# Designing an antibody Fv against a Xanthomonadales nuclear transport factor 2 family protein

Target, from a Xanthomonadales bacterium: MWALLLTLLLVGCASTSPSSSGRSTGSTAAVVQGYEAAFNAHSPEQVGRWLHEELSWLAIDGDQVRVEARGRAAMLQWLHGYFAQLPDVRAQIETFHGDGRYVAVHECLSWRHEGQARQQCAHGTYEIDNGLIRRVWYWPVEG

Starting Fv, with VH and VL each numbered sequentially: VH: EVQLVESGGGLVQPGGSLRLSCAASGLTLSFSGMSWVRQAPGKGLEWVSVFYFFGGINNADSVKGRFTISRDNSKNTLYLQMNSLRAEDTAVYYCARTSMTMWMDVWGQGTTVTVSS VL: DIQMTQSPSSLSASVGDRVTITCRASQSTDYALNWYQQKPGKAPKLLIYAADNLESGVPSRFSGSGSGTDFTLTISSLQPEDFAIYYCQESDLYGLTATFGPGTKVDIK

Predicted starting complex, target first:
Amino acid sequence: MWALLLTLLLVGCASTSPSSSGRSTGSTAAVVQGYEAAFNAHSPEQVGRWLHEELSWLAIDGDQVRVEARGRAAMLQWLHGYFAQLPDVRAQIETFHGDGRYVAVHECLSWRHEGQARQQCAHGTYEIDNGLIRRVWYWPVEG
Amino acid sequence: EVQLVESGGGLVQPGGSLRLSCAASGLTLSFSGMSWVRQAPGKGLEWVSVFYFFGGINNADSVKGRFTISRDNSKNTLYLQMNSLRAEDTAVYYCARTSMTMWMDVWGQGTTVTVSS
Amino acid sequence: DIQMTQSPSSLSASVGDRVTITCRASQSTDYALNWYQQKPGKAPKLLIYAADNLESGVPSRFSGSGSGTDFTLTISSLQPEDFAIYYCQESDLYGLTATFGPGTKVDIK
């Protein structure tokens, strides 16, 4: 009787298995790091090497999920305009708890507007498919 | 349910000013791109101004220097400050939620601005 | 100089007809062309985004296609509720601006 109760209490801590294969946690974080570096180089072409052709960029707001952008080609064109308009923009992407397909992130963008520092942060998840970013879900961090 | 409700339209003289409001519910404006789109009587749609998803703003050439888009996150409300109004600014003004790559998937029902002597 | 066009400017068709509306973008854009429906006295409603993606809740009789500068909205079997004005809209992804076409009026016979 009491042995069954102890077993149930111990099951809640079983998520610590190491996952260190080359395309597990390490490769998903490495993809996000590569994307970050390319973004900060302000090179849409370098960013594109990290993007799946069928990329979806998604925003979460409560119960709503909205498509913000669709497709690598459109994203590359958008990045040209974006970097031209925000030539000082920098991304800082911190990764948490990835597996072979998904990695959770905290992402902040910083830039200057009329001499003043600006920042926007979001929680997110990147879905990685064969070393390429397939989908990104974002929701805001309060700030 | 997502709703956008515009207000602040009315009759104004040429050279005058007016501020439009767009109150959002079911949608967090601090994490959304938003646009103003107008439609003159019997005419098509004309994009006017955007507050981008990633931050920053842009205005159509026809209103640049006269109109200013802004938002108040504490009130979840978008604004369009319209100065130096002209007769050709007469239109129904819609606010619309705008994706990162500039499609408008949620629209308000509009508020009417008439610029007339 | 470079402006969007839509063809035809107006058309009349019967319930059940296949209707095709074309849009010529001002610049080459493969994923930055969108379609809207506007009924009399109502706000516009998004139908198709990024050339060929059907917006949630839009009937499957609507479809988009095209690339470069030439894009098409198709209604496979026209319904009485489809009488409206249809607008295409180009996003200039380099300038981060939006431009609407002049509209196509669809009347039901």

Every structure and outcome here is a computational prediction, with no experimental confirmation.

## The VL contacts

The first variant carries VL T29N/L96T. Predicted outcome: a large loss of affinity. VL L96 rests against target W78 and G81, whereas threonine only grazes Q85. The new VL N29 adds just a marginal contact with target Q77, and VH T101 loses its hydrogen bonds to the backbone of target E68. Lost hydrophobic packing is a plausible cause, though neither change is isolated.

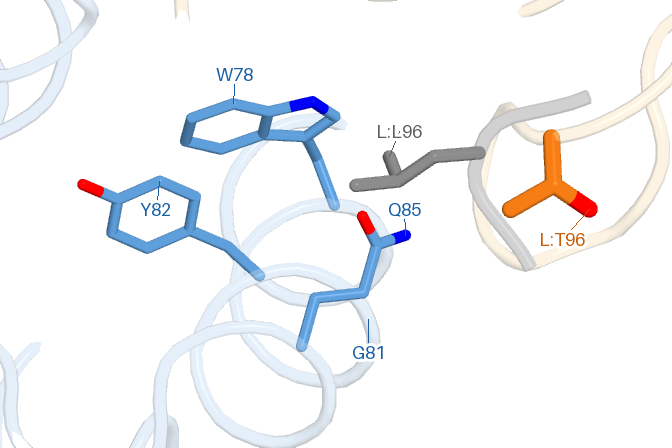
VL L96T near target W78, G81, Y82 and Q85, with the old side chain gray, the new one orange and target residues blue. Here and below, any dashes link polar atoms that lie close in one sampled model; the text follows the consensus of the predictions, so the two can differ.

Once VL Y49F/N53L is introduced, the Fv is predicted to bind much more weakly than the template, still the starting design. VL F49 keeps the contact with target V67, and VL L53 lies closer against R70. However, VH R97 loses its salt bridge to target E68, VH M100 loses a backbone hydrogen bond there, and VH F31 leaves Y138. The more hydrophobic pair apparently does not make up for these losses.

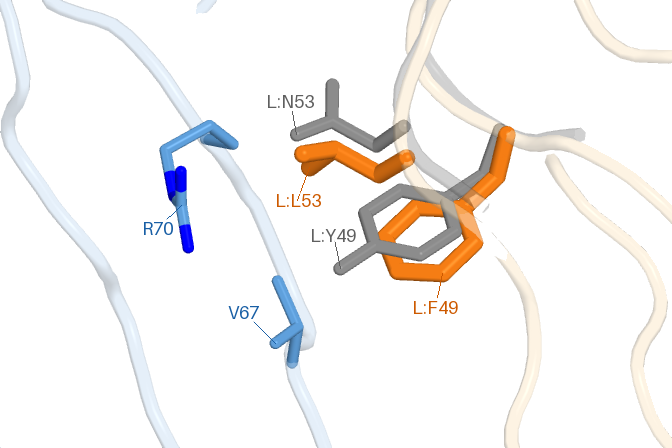
VL Y49F/N53L beside target V67 and R70.

## The charged patch at target R66 and E68

Under VH R97E, modelled binding is worse. The arginine sits near the like charge of target R66 but forms a salt bridge with E68. Glutamate pairs with R66 instead, and the pose shifts. With opposite charges so close together on the target, reversing the binder's charge may only exchange one repulsion for another.

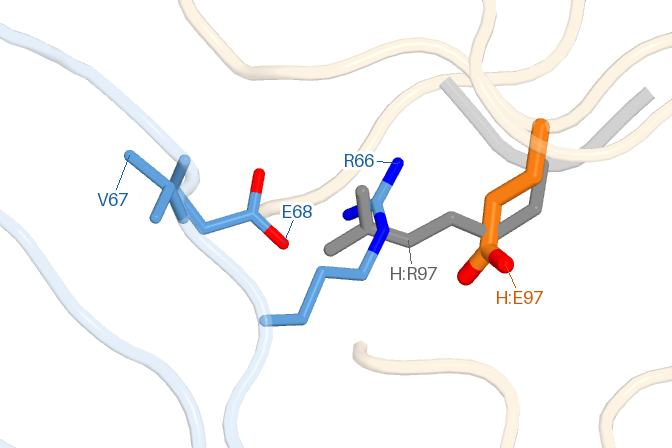
VH R97E with target R66, V67 and E68.

## CDR-L3 and the target helix

The VL L93Y variant is predicted to be a worse binder than the template. Leucine lies against target A74 and Q77. Tyrosine keeps Q77 and adds a backbone hydrogen bond to it, but leaves A74, while VH T101 loses its hold on target E68 and A69. The ring may fit this helix surface less well.

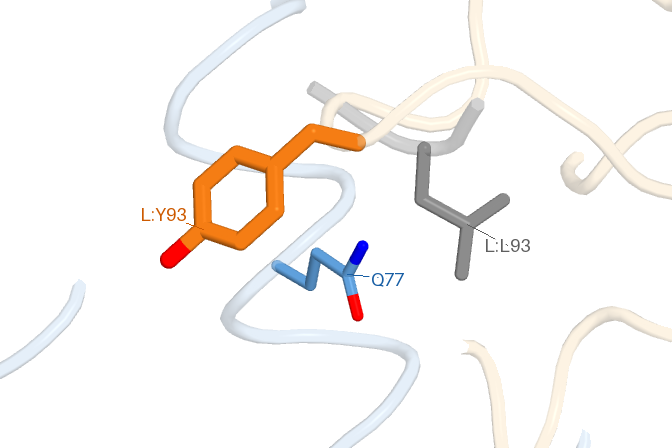
VL L93Y at target Q77, with the old binder laid onto the new pose.

Next comes VH D105P with VL L96T. Predicted outcome: a loss of affinity. Proline gives up a faint contact with target R66, and threonine keeps G81 but not W78. VH T101 again loses its bonds to target E68. Both variants containing VL L96T show this loss, which casts suspicion on the short polar residue without isolating it.

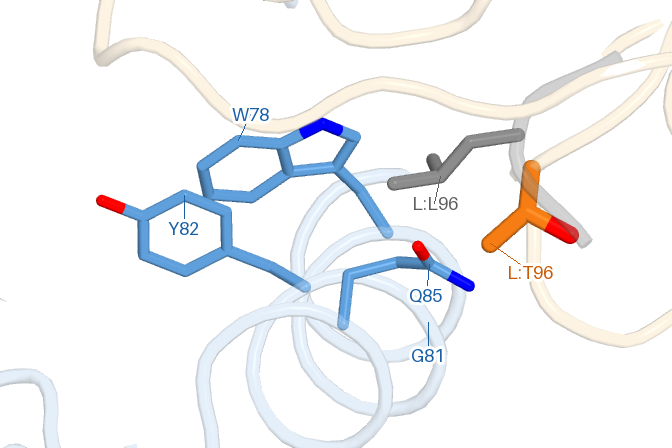
VL L96T with target W78, G81, Y82 and Q85.

Once VL L93H is introduced, the Fv becomes a weaker binder in the prediction. Histidine makes a backbone hydrogen bond to target Q77 but loses the leucine's packing. Despite new VL contacts with target A73, R70 and G81, VL L96 leaves W78 and VH T101 loses part of its grip. Both rings tried here suggest that an aliphatic side chain fits better.

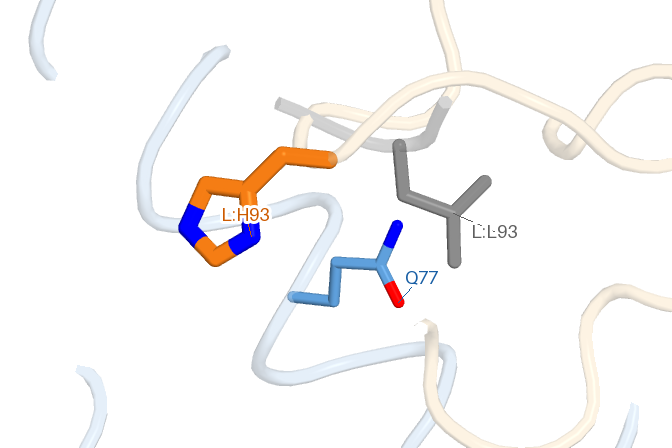
VL L93H at target Q77, with the old binder overlaid on the new pose.

## CDR-H3 and CDR-H2

Under VH S99A, predicted binding is better, and the change enters the template. Both residues lie against target E68, and VH F31 actually loses contact with Y138 and W139, so the contacts do not explain the gain. Removing a hydroxyl that has no hydrogen bond to the target may make the position easier to bury.

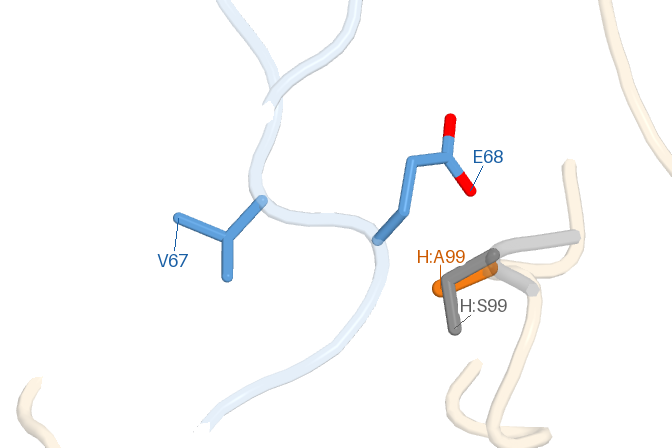
VH S99A next to target V67 and E68.

The VH Y52F variant is expected to bind worse than this new template. Either ring only brushes target Q85. VH F31 regains target Y138 and W139, but VH F53 moves from W78 to Q120, VH F54 leaves Q85 and VH V2 leaves Q64. Any cost of removing the hydroxyl seems indirect and may depend on the surrounding residues.

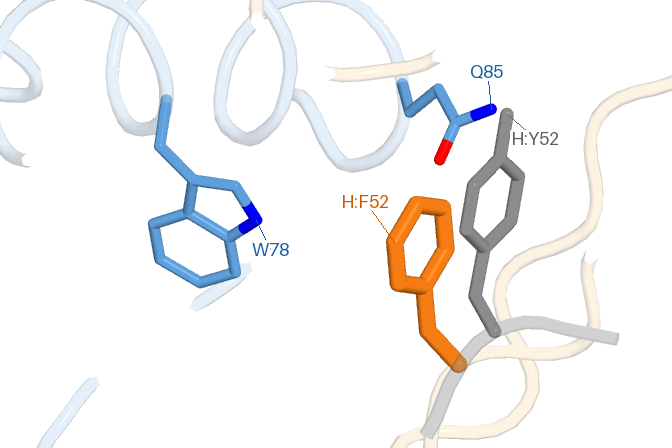
VH Y52F near target W78 and Q85.

The following variant combines VH G56P with VL G95Y. Predicted outcome: a gain of affinity, so both changes are carried forward. Proline meets target Y82, where glycine made no stable contact, while VL Y95 makes none itself. VH F31 recovers target Y138 and W139 and adds a backbone hydrogen bond to R66. Replacing glycines may steady both loops, but their contributions cannot be separated.

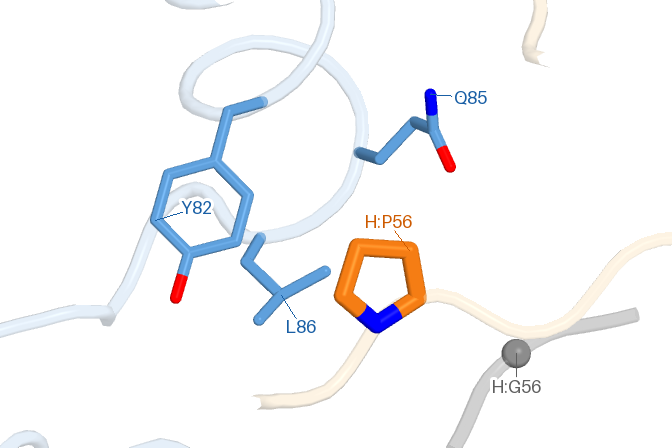
VH G56P with target Y82, Q85 and L86.

## CDR-H1

Once VH F31Q/S32R is introduced, predicted binding becomes far weaker. The phenylalanine covers target A59, Y138, W139 and P140, of which glutamine keeps only P140. Arginine, replacing a serine that grazes target R66, forms a salt bridge with E68 but brings positive charge close to R66. VH T28 also loses its hydrogen bonds to target D61. The new charge pairing probably cannot replace the aromatic packing and these bonds.

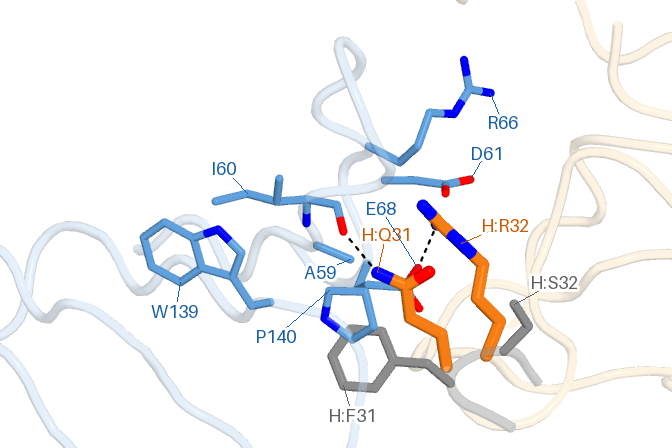
VH F31Q/S32R among target A59, I60, D61, R66, E68, W139 and P140.

## The VL edge and the aromatic patch

Under VL Y31T/Y49R, binding is computed to be worse. Threonine drops a marginal contact with target A73. Arginine keeps V67 but approaches the like charge of R70, which loses its hydrogen bond with VL N53. Repulsion is a plausible contributor.

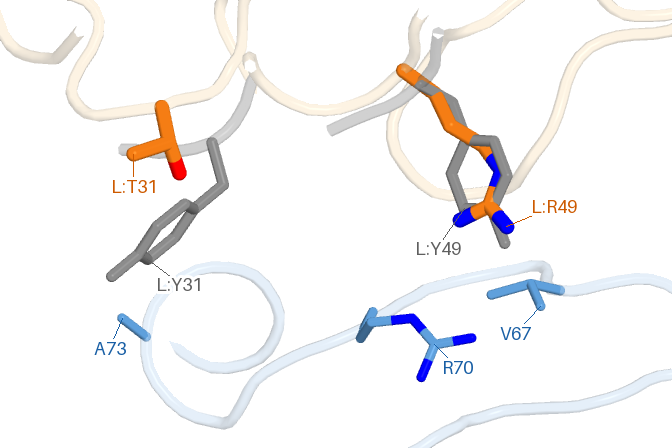
VL Y31T/Y49R with target V67, R70 and A73.

The VH F54W with VL Y49W variant is modelled as a worse binder than the template. VH W54 keeps target Y82 but trades W78 for L109, while VL W49 reaches R70 as well as V67. The larger rings bring no net benefit, perhaps because contact with target W78 matters more.

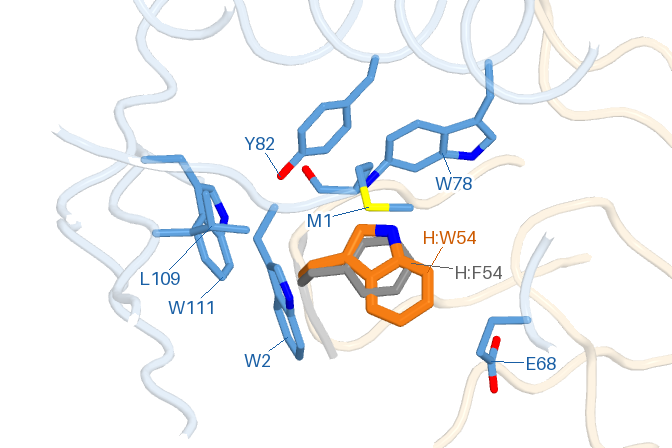
VH F54W with nearby target residues, including W78, Y82, L109 and W111.

VL Y31K is then tried alone. Predicted outcome: about the same affinity, and the template is kept. Lysine loses the faint contact with target A73, and the bond between VL N53 and target R70 disappears. Neither seems essential, which points tentatively to VL R49 as the problem in VL Y31T/Y49R.

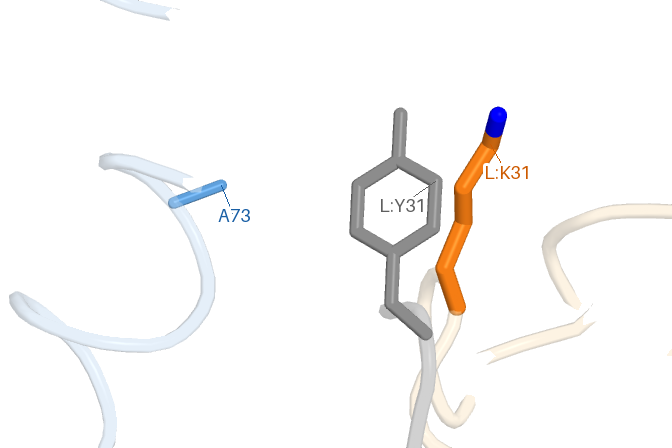
VL Y31K near target A73.

## Around target W78 and E68

Once VH Y52F and VL L96M are introduced together, the Fv becomes a tighter binder in the prediction, and both join the template. Neither ring at VH 52 has a stable target contact here. VL L96 by now only skims target W78 and Q85, whereas the longer, flexible methionine settles against W78 and Y82. VL Y95 gains a backbone hydrogen bond to target Q85, and VH M100 reaches A69. Methionine is the likelier contributor, since VH Y52F alone fared worse, though on an earlier template.

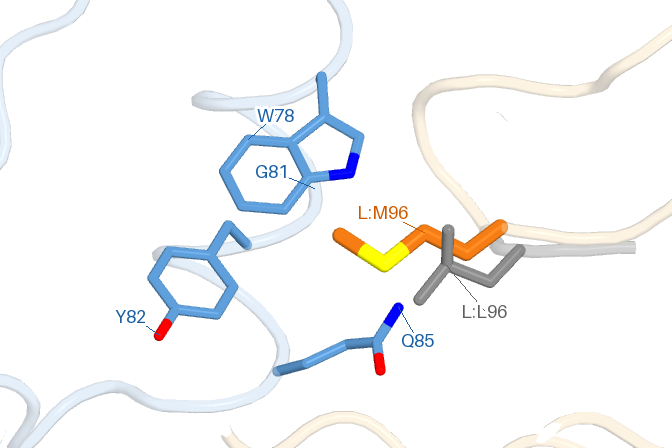
VL L96M with target W78, G81, Y82 and Q85.

Under VH A99K, predicted binding is far worse. Lysine forms a salt bridge with target E68 and a hydrogen bond to the V67 backbone, but sits near positive R66. VH M100 and T101 lose their hydrogen bonds to target E68, suggesting that the long side chain disrupts the close fit of CDR-H3.

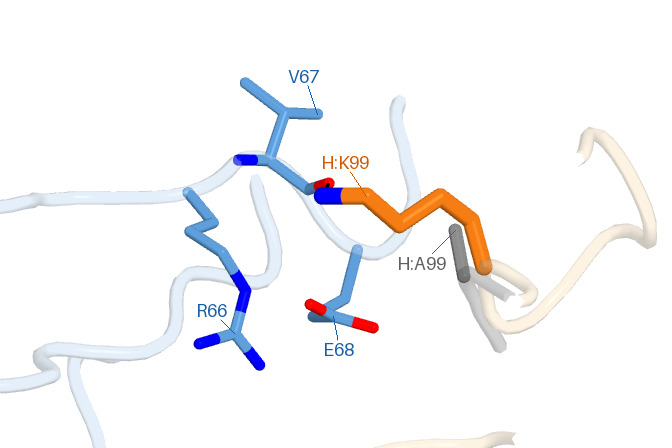
VH A99K with target R66, V67 and E68.

## What the target wants

The best design carries VH Y52F/G56P/S99A and VL G95Y/L96M. It has a confidently modelled interface and is predicted to bind far better than the start.

Final sequence: VH: EVQLVESGGGLVQPGGSLRLSCAASGLTLSFSGMSWVRQAPGKGLEWVSVFFFFGPINNADSVKGRFTISRDNSKNTLYLQMNSLRAEDTAVYYCARTAMTMWMDVWGQGTTVTVSS VL: DIQMTQSPSSLSASVGDRVTITCRASQSTDYALNWYQQKPGKAPKLLIYAADNLESGVPSRFSGSGSGTDFTLTISSLQPEDFAIYYCQESDLYYMTATFGPGTKVDIK

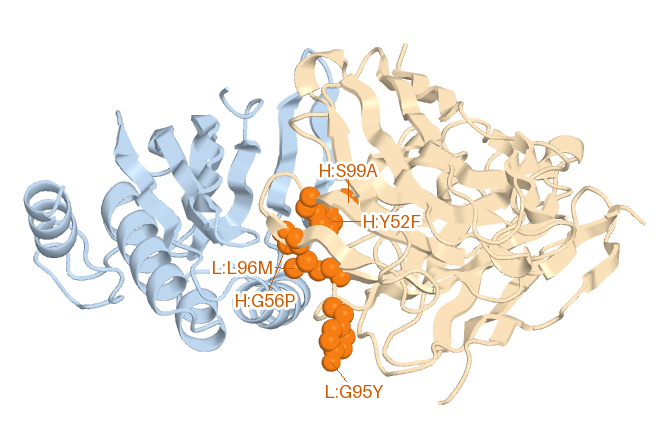
The final complex, with the target pale blue, the binder pale orange and side chains that differ from the start as orange spheres.

The predictions favor a CDR-H3 held close to target E68, with a small alanine at VH 99, hydrogen bonds from VH M100 and T101, and VH W103 against V67. Arginine is preferred over glutamate at VH 97.

They also favor hydrophobic cover of target W78 and Y82, supplied by VH F54, P56 and M100 and VL M96. Aromatic VH F31 suits the patch around target Y138 and W139, with VH T28 bonded to D61. Leucine is preferred at VL 93, and no variant replacing VL Y49 improves on the template, while VL 31 tolerates lysine.

The changes to avoid, on these predictions, are added positive charge near target R66 or R70, rings at VL 93 and probably a short polar residue at VL 96. A new salt bridge or hydrogen bond does not appear to pay when it costs existing packing or the backbone bonds to target E68.